Side-chain substitutions in a nanobody modelled against an HrcA DNA-binding domain

The target was a winged helix-turn-helix transcription repressor HrcA DNA-binding domain-containing protein from a Gammaproteobacteria bacterium, with the sequence: MTAATEIQLSDRAETLLQELVRRYISDGEPVGSRTLSRESGLELSAATIRNVMADLEDLGLIRSPHTSSGRVPTQLGYRVFVDTMLKVKPLDAASVDEINSGLASARDPES

The starting binder was a nanobody (VHH) of 113 residues: EVQLVESGGGVVQPGGSLRLSCVASRITDGLLFNAWYRQTPGNQRDWLATIFFDDLIFYADSVKGRFTVSRDNAKNTVYLQMNSLRPEDTALYYCRDLIEQYWGQGTLVTVSS

Modelled complex:
Amino acid sequence: MTAATEIQLSDRAETLLQELVRRYISDGEPVGSRTLSRESGLELSAATIRNVMADLEDLGLIRSPHTSSGRVPTQLGYRVFVDTMLKVKPLDAASVDEINSGLASARDPES
Amino acid sequence: EVQLVESGGGVVQPGGSLRLSCVASRITDGLLFNAWYRQTPGNQRDWLATIFFDDLIFYADSVKGRFTVSRDNAKNTVYLQMNSLRPEDTALYYCRDLIEQYWGQGTLVTVSS
């Protein structure tokens, strides 16, 4: 099959990717492991967070930009984020509004 | 190499409308992942909306229902349509390429009462 193979992520890896994407979009800055440890919702150890981030980077879903020690999503990472947040089928406006609400409410206003 | 240029800002009365444009000077992937932000002096930038390559669009609660994002892939341009503008929408508006981390220079929107 020449189509992009569906990337299979564990629930924790999927959640961590989603949180990284949400934080990067919200803050506009590369996302560090400390931010993900606090905000992933999975109650993961720092070592586990770093291991999952390394796995995501090995899969090409995140990368380290030259200007920071944090990580940013790649184009493939954004694709996986969209596929996990959104059904493969097109959504109607009401479903899009529900996803928007989930994205906004997942952001912690405290910094 | 890649530049983002915002335009369309100006002065408008409360309740008015403006349409902002964000043009990329080079096509890296014309279905790019752009986000709009705004900033007032002394404050952090506020995220407003994001458009992804599959036409999925997310909005911040503060602008949902009033602002609409759209894209013209042939022109490598993303638009922000702002309706029902309020004085608190006065800010410098930025677009950003979410892949390459570029910011535009910003375009000023002033909503005077």
């Amino acid at each position: 099959m020449t189509a992009a193979t569906e990337i299979q992520l564990s629930d924790r890896a999927e959640t961590l990717l989603q949180e990284l994407v949400r934080r990067y979009i919200s803050d506009g800055e590369p996302v560090g492991s400390r931010t993900l440890s606090r905000e992933s919702g999975l109650e993961l150890s720092a070592a586990t967070i770093r291991n999952v981030m390394a796995d995501l980077e090995d899969l090409g879903l995140i990368r380290s930009p030259h200007t920071s020690s944090g990580r940013v999503p790649t184009q493939l990472g954004y694709r996986v984020f969209v596929d996990t947040m959104l059904k493969v089928k097109p959504l109607d406006a009401a479903s899009v509004d529900e996803i928007n609400s989930g994205l906004a409410s997942a952001r912690d206003p405290e910094s | 190499e890649v530049q983002l240029v915002e335009s369309g800002g100006g002065v408008v009365q409360p309740g008015g409308s403006l349409r902002l444009s964000c043009v990329a000077s080079r096509i890296t992937d014309g279905l790019l992942f752009n986000a709009w932000y705004r900033q007032t002096p002394g404050n952090q930038r506020d995220w407003l909306a994001t458009i992804f390559f599959d036409d999925l669009i997310f909005y911040a609660d503060s602008v949902k229902g009033r602002f609409t994002v759209s894209r013209d892939n042939a022109k490598n341009t993303v638009y922000l349509q702002m309706n029902s503008l309020r004085p608190e929408d006065t800010a410098l508006y930025y677009c950003r390429d979410l892949i390459e981390q570029y910011w535009g220079q910003g375009t000023l929107v002033t909503v005077s009462s």

The site comprised the target's helical residues Tyr24 to Asp27, Gln75, Tyr78, Arg79, Phe81 and Val82, together with loop residues Gly28, Arg63, Pro65 and Val72 to Thr74. Numbering is sequential along each chain and follows no antibody scheme. All structures and binding outcomes were predictions, with no affinity measurements behind them. Each mutant changed the binder and was compared with the best design so far, initially the starting nanobody, which had no reliable position on the target.

Leu98Phe, in CDR3, was predicted to destabilize the complex. Neither the branched side chain nor the larger ring gave a dependable pose, so the loss could not be traced to a contact.

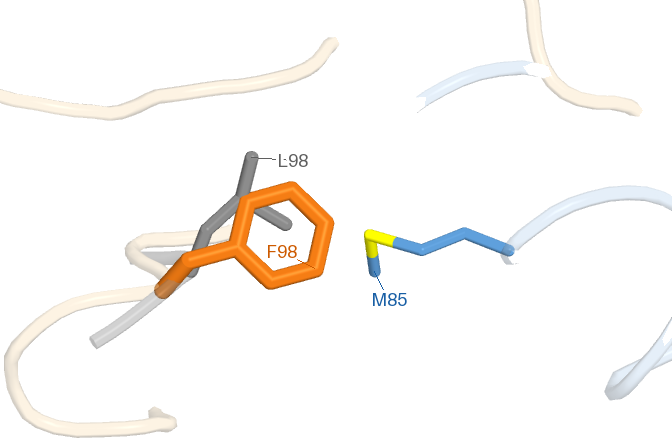
Leu98Phe near target Met85, with the old side chain gray, the new one orange and target residues blue, as in all close-ups. Only one of the repeated predictions is pictured each time, with dashes for its possible hydrogen bonds; the text counts only contacts that most of the models share.

Ile57Leu, in CDR2, left computed binding about the same. The substitution only moved the branch point of a hydrophobic side chain, and the nanobody's placement remained uncertain.

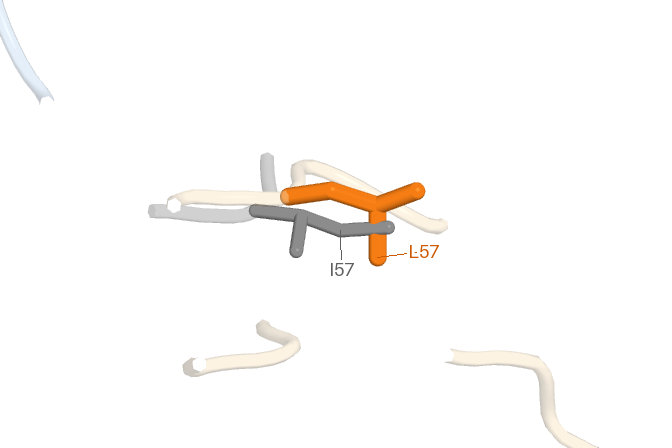
Ile57Leu, with no target residue close enough to be drawn.

Phe58Leu also made little difference to predicted binding. Exchanging this CDR2 ring for a smaller aliphatic group did not settle the binder onto the target.

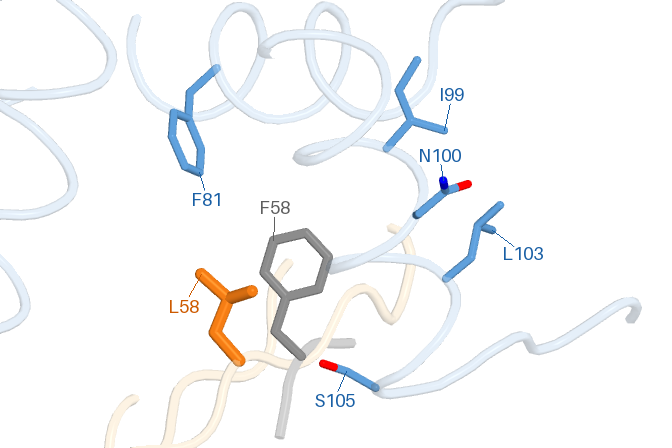
Phe58Leu with target Phe81, Ile99, Asn100, Leu103 and Ser105.

With Asp29Ser, the nanobody was less likely to bind, by the model. CDR1 lost a negative charge, but without a trustworthy pose there was no telling whether that charge had a partner.

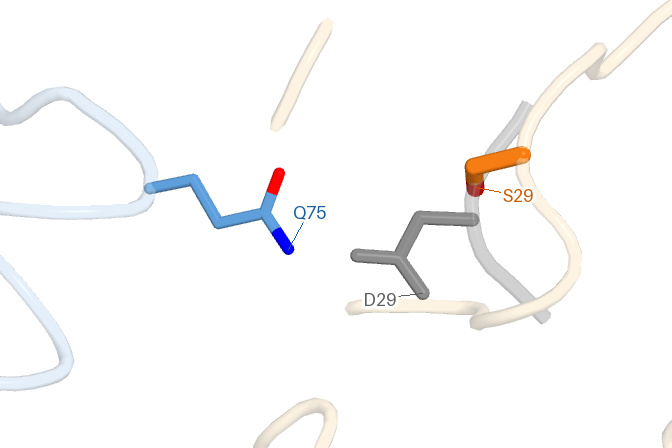
Asp29Ser with target Gln75.

Computed binding went down with Phe53Ser. A small hydroxyl-bearing side chain replaced a CDR2 ring, and again the structures were too uncertain to explain the result.

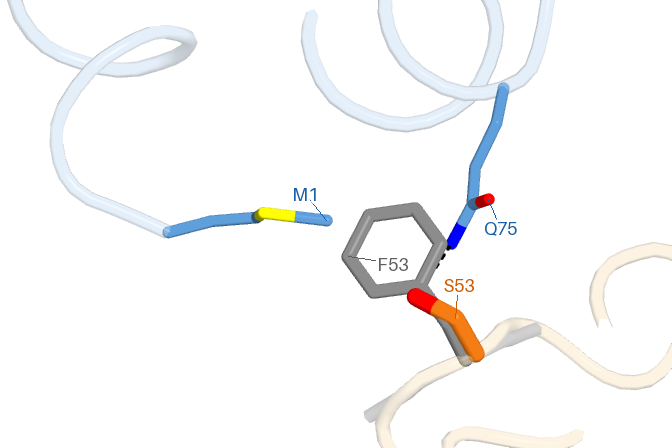
Phe53Ser with target Met1 and Gln75.

Tyr59Gly had no clear effect on the predicted stability of the complex, although it removed an entire CDR2 side chain. The pose was still unresolved, and the starting sequence remained the best design so far.

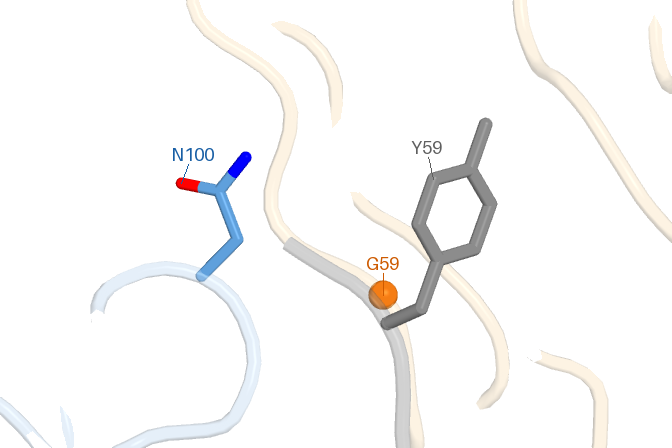
Tyr59Gly with target Asn100.

Ile99Leu was predicted to stabilize the complex and was carried forward. The nanobody now took up a credible pose, with Leu99 of CDR3 resting against the target's Gln75 and Tyr78. Leucine is the same size as isoleucine but branches farther from the backbone, which may have let it fit this helical surface more closely.

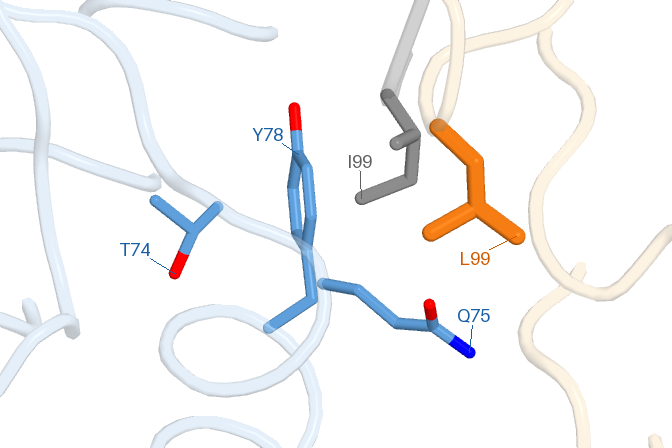
Ile99Leu with target Thr74, Gln75 and Tyr78.

Phe53Asp raised computed binding and was also retained. The phenylalanine had lain against the target's Arg79 and Val82, whereas the aspartate formed a salt bridge with Arg79. Charge pairing apparently outweighed the lost packing, including a contact between the binder's Phe52 and target Ile25. The earlier drop with serine suggested that the charge mattered more than removal of the ring, although serine had been tested in a binder without a settled pose.

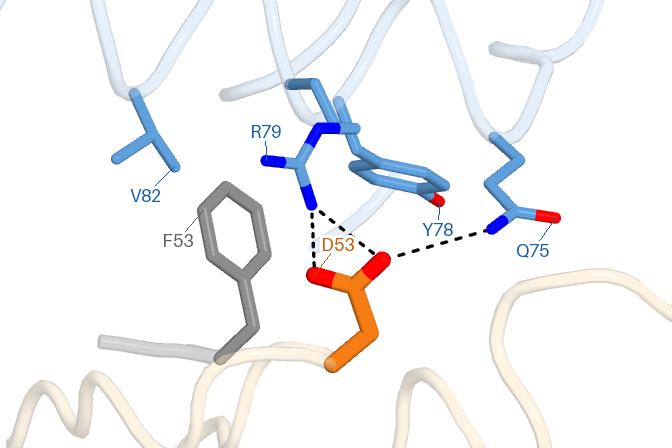
Phe53Asp with target Gln75, Tyr78, Arg79 and Val82.

Arg96Phe made the nanobody more likely to bind, by the model, and joined the retained substitutions. In CDR3, Arg96 had hydrogen-bonded to target Tyr24 and to the backbone of Gly28, against which it also packed. Phe96 gave up those bonds and packed against both residues, a plausible fit for a flat ring beside a tyrosine and a glycine. The pose shifted, bringing the binder's Leu98 and Gln101 against Tyr24 and adding a hydrogen bond to it from the Leu98 backbone. The gain probably reflected this wider rearrangement as well as the ring itself.

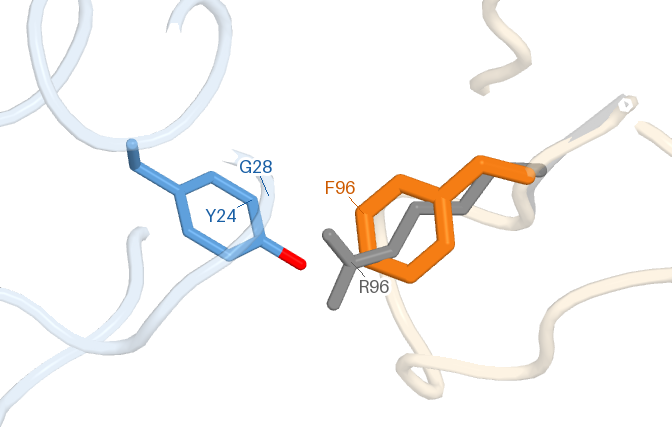
Arg96Phe with target Tyr24 and Gly28.

At the same position, Phe96Gln was predicted to destabilize the complex severely. Glutamine kept no stable contact with the target, the packing on Tyr24 and Gly28 disappeared, and the nanobody adopted another pose. A flexible polar side chain seemed unable to replace the ring's broad nonpolar face.

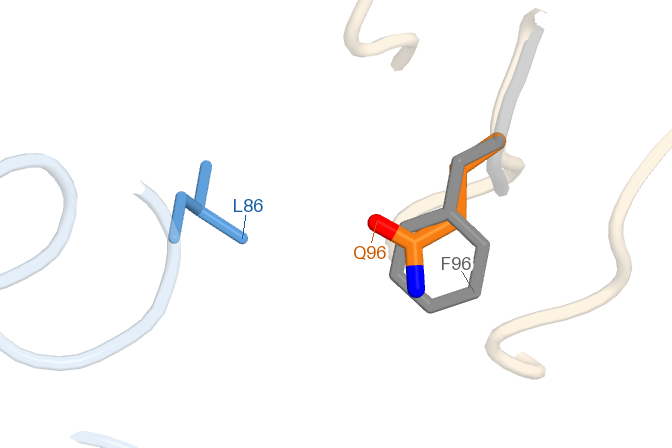
Phe96Gln with target Leu86.

Phe58Leu, tested again in the new background, left computed binding essentially unchanged. Phe58 had touched the target's Ile99 and Leu103, while Leu58 lay against Met85 in a shifted pose. One hydrophobic contact patch appeared to serve about as well as the other, and phenylalanine was kept.

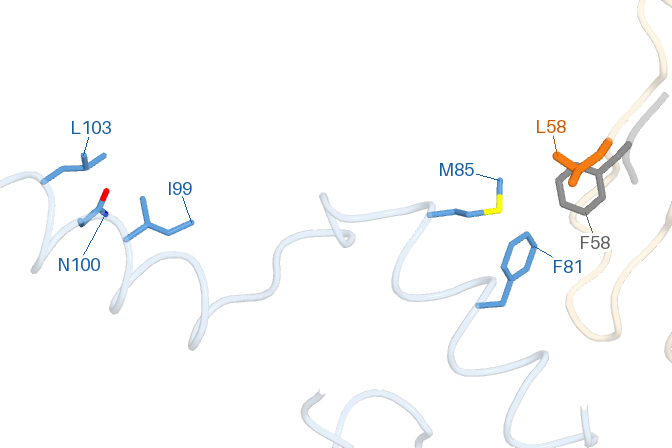
Phe58Leu with target Phe81, Met85, Ile99, Asn100 and Leu103.

Computed binding went up with Ile57Thr, and this mutant became the best design so far. Neither residue made a lasting contact with the target, so the contacts did not explain the gain. A more polar side chain may have suited this part of CDR2, which would be consistent with the earlier neutral result for leucine.

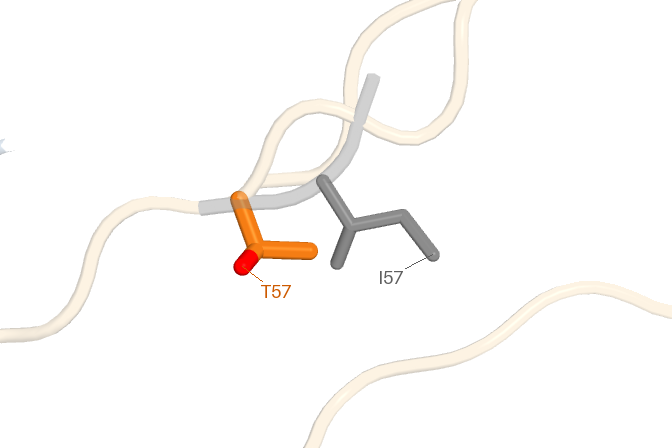
Ile57Thr, with no target residue near enough to be shown.

Phe33Gly left the nanobody far less likely to bind, by the model. This CDR1 ring had packed against the target's Gln75 and Tyr78, and without it no reliable pose remained. Glycine offered no side chain to cover that surface and may also have loosened the loop.

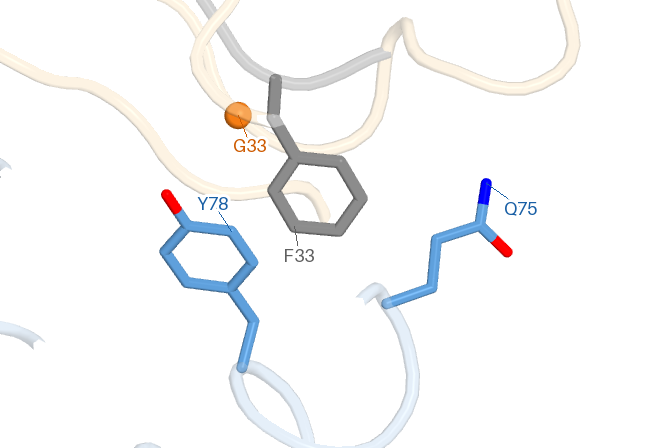
Phe33Gly with target Gln75 and Tyr78.

Asp97Tyr sharply lowered computed binding. Both side chains only grazed target Tyr24, but the pose shifted and the binder's Gln101 lost its hydrogen bond to that residue. New packing of Leu98 on target Tyr78 and of Gln101 on target Pro30 did not compensate. The aspartate may therefore have mattered indirectly, by supporting a CDR3 shape that the bulky, uncharged ring disturbed.

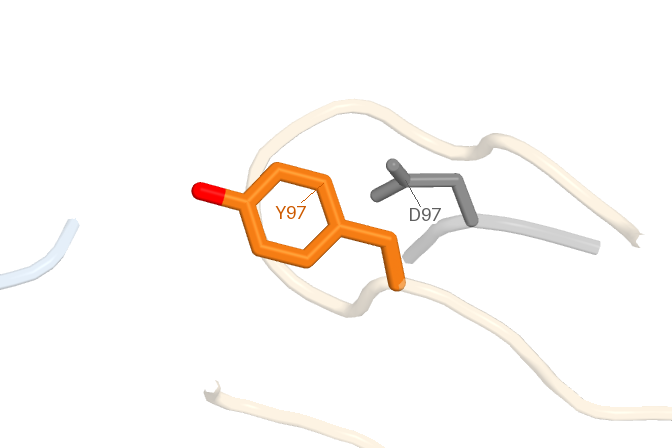
Asp97Tyr, with no target residue within drawing range.

Leu56Phe neither stabilized nor destabilized the predicted complex appreciably, and it was not adopted. The ring packed on target Val82, as the CDR2 leucine had. Elsewhere, the binder's Arg45 gained a salt bridge with target Glu29 and Leu98 gained packing on target Tyr78, but these extra contacts brought no net advantage.

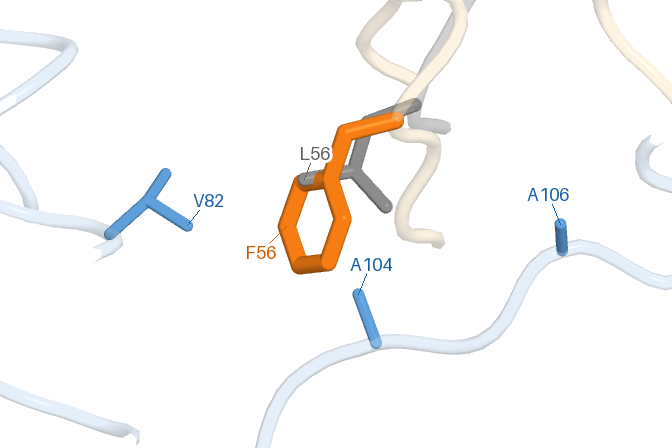
Leu56Phe with target Val82, Ala104 and Ala106.

With Leu56Ile, computed binding again held steady. Isoleucine preserved the contact with target Val82, suggesting that this position accepted hydrophobic side chains of several shapes. Leucine stayed in place.

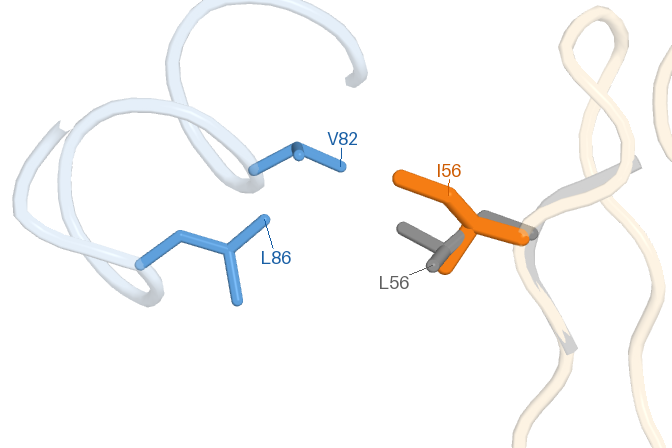
Leu56Ile with target Val82 and Leu86.

Phe33Leu was predicted to destabilize the complex. Leucine still reached the target's Gln75 and Tyr78, but presumably covered them less well than the aromatic ring. The order of phenylalanine, then leucine, then glycine was consistent with a need for a large, flat side chain here.

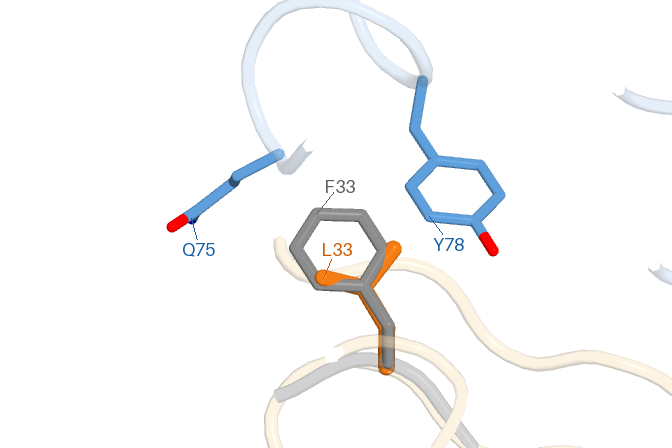
Phe33Leu with target Gln75 and Tyr78.

Computed binding fell steeply with Leu98Ile. Leu98 had packed against the target's Tyr24 and Ile25 while its backbone hydrogen-bonded to Tyr24 and Tyr78; with isoleucine, the nanobody had no dependable pose. Branching next to the backbone may have disrupted both the packing and those bonds. Phenylalanine had also fared worse in the starting design, so the position seemed to depend on leucine's particular shape.

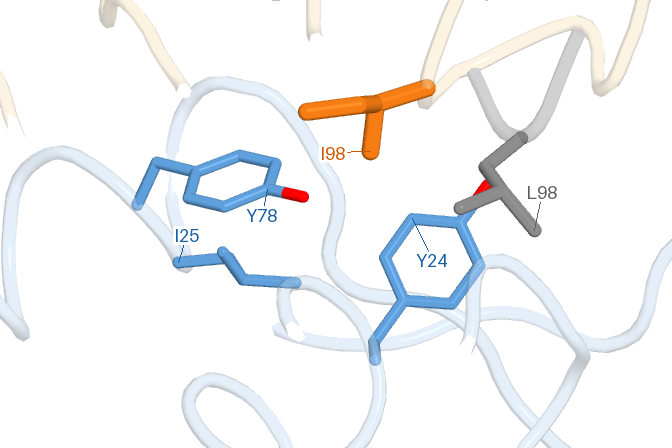
Leu98Ile with target Tyr24, Ile25 and Tyr78.

The Phe96Tyr mutant was less likely to bind, by the model. Its ring still lay against the target's Tyr24 and Gly28, and it added a hydrogen bond to Tyr24, but the binder's Gln101 lost both its hydrogen bond and its packing with that residue. The added hydroxyl may have displaced a more useful partner. As with arginine, hydrogen bonding from position 96 did not match the predicted benefit of a plain phenyl ring.

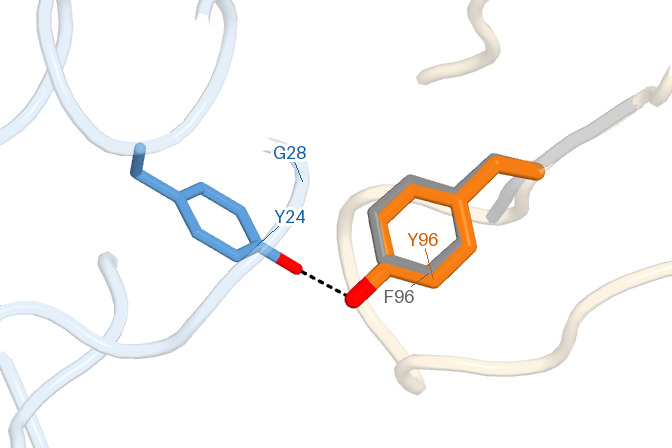
Phe96Tyr with target Tyr24 and Gly28.

The best design overall was Phe53Asp + Ile57Thr + Arg96Phe + Ile99Leu. It was far more likely to bind than the starting nanobody, by the model, although its interface was predicted with only moderate confidence. Its sequence was: EVQLVESGGGVVQPGGSLRLSCVASRITDGLLFNAWYRQTPGNQRDWLATIFDDDLTFYADSVKGRFTVSRDNAKNTVYLQMNSLRPEDTALYYCFDLLEQYWGQGTLVTVSS

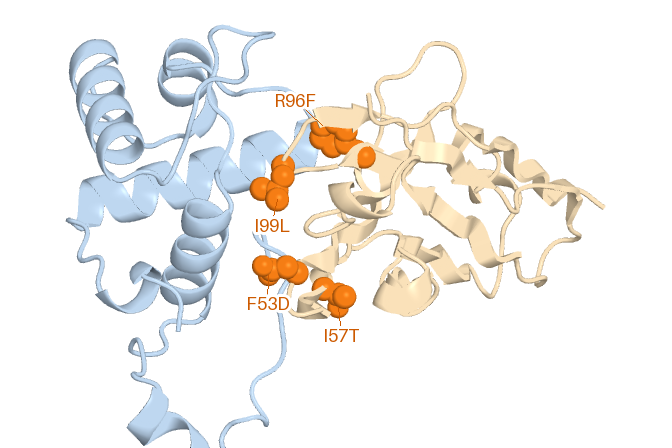
The whole final complex, with the target pale blue, the binder pale orange and the side chains that differ from the start shown as orange spheres.

Taken together, the predictions favored nonpolar cover for the target's Tyr24, Ile25 and Tyr78, with polar contacts around it. On the binder, this meant phenylalanine at 96 against Tyr24 and Gly28, leucine at 98 against Tyr24 and Ile25 with its backbone bonded to both tyrosines, and Gln101 hydrogen-bonded to Tyr24. The target's Gln75 and Tyr78 were best covered by phenylalanine at 33 and leucine at 99, whose backbone also bonded to target Arg63. Target Arg79 favored an acidic partner at 53, and formed salt bridges with both Asp53 and Asp54 in the final model. The binder's Phe52 lay across target Ile25, Tyr78, Phe81 and Val82, while framework residues Tyr37, Trp47 and Trp103 met the stretch from Ile25 to Gly28, although none of these binder residues was varied.

The predictions tolerated leucine, isoleucine or phenylalanine at 56 and either phenylalanine or leucine at 58, and they preferred threonine at 57 for reasons the contacts did not reveal. They argued against shrinking Phe33, placing polar groups at 96, replacing Asp97 with a bulky ring, or using isoleucine at 98 or 99. Against this target, modelled binding appeared to depend more on the fit of these few side chains than on gaining additional contacts.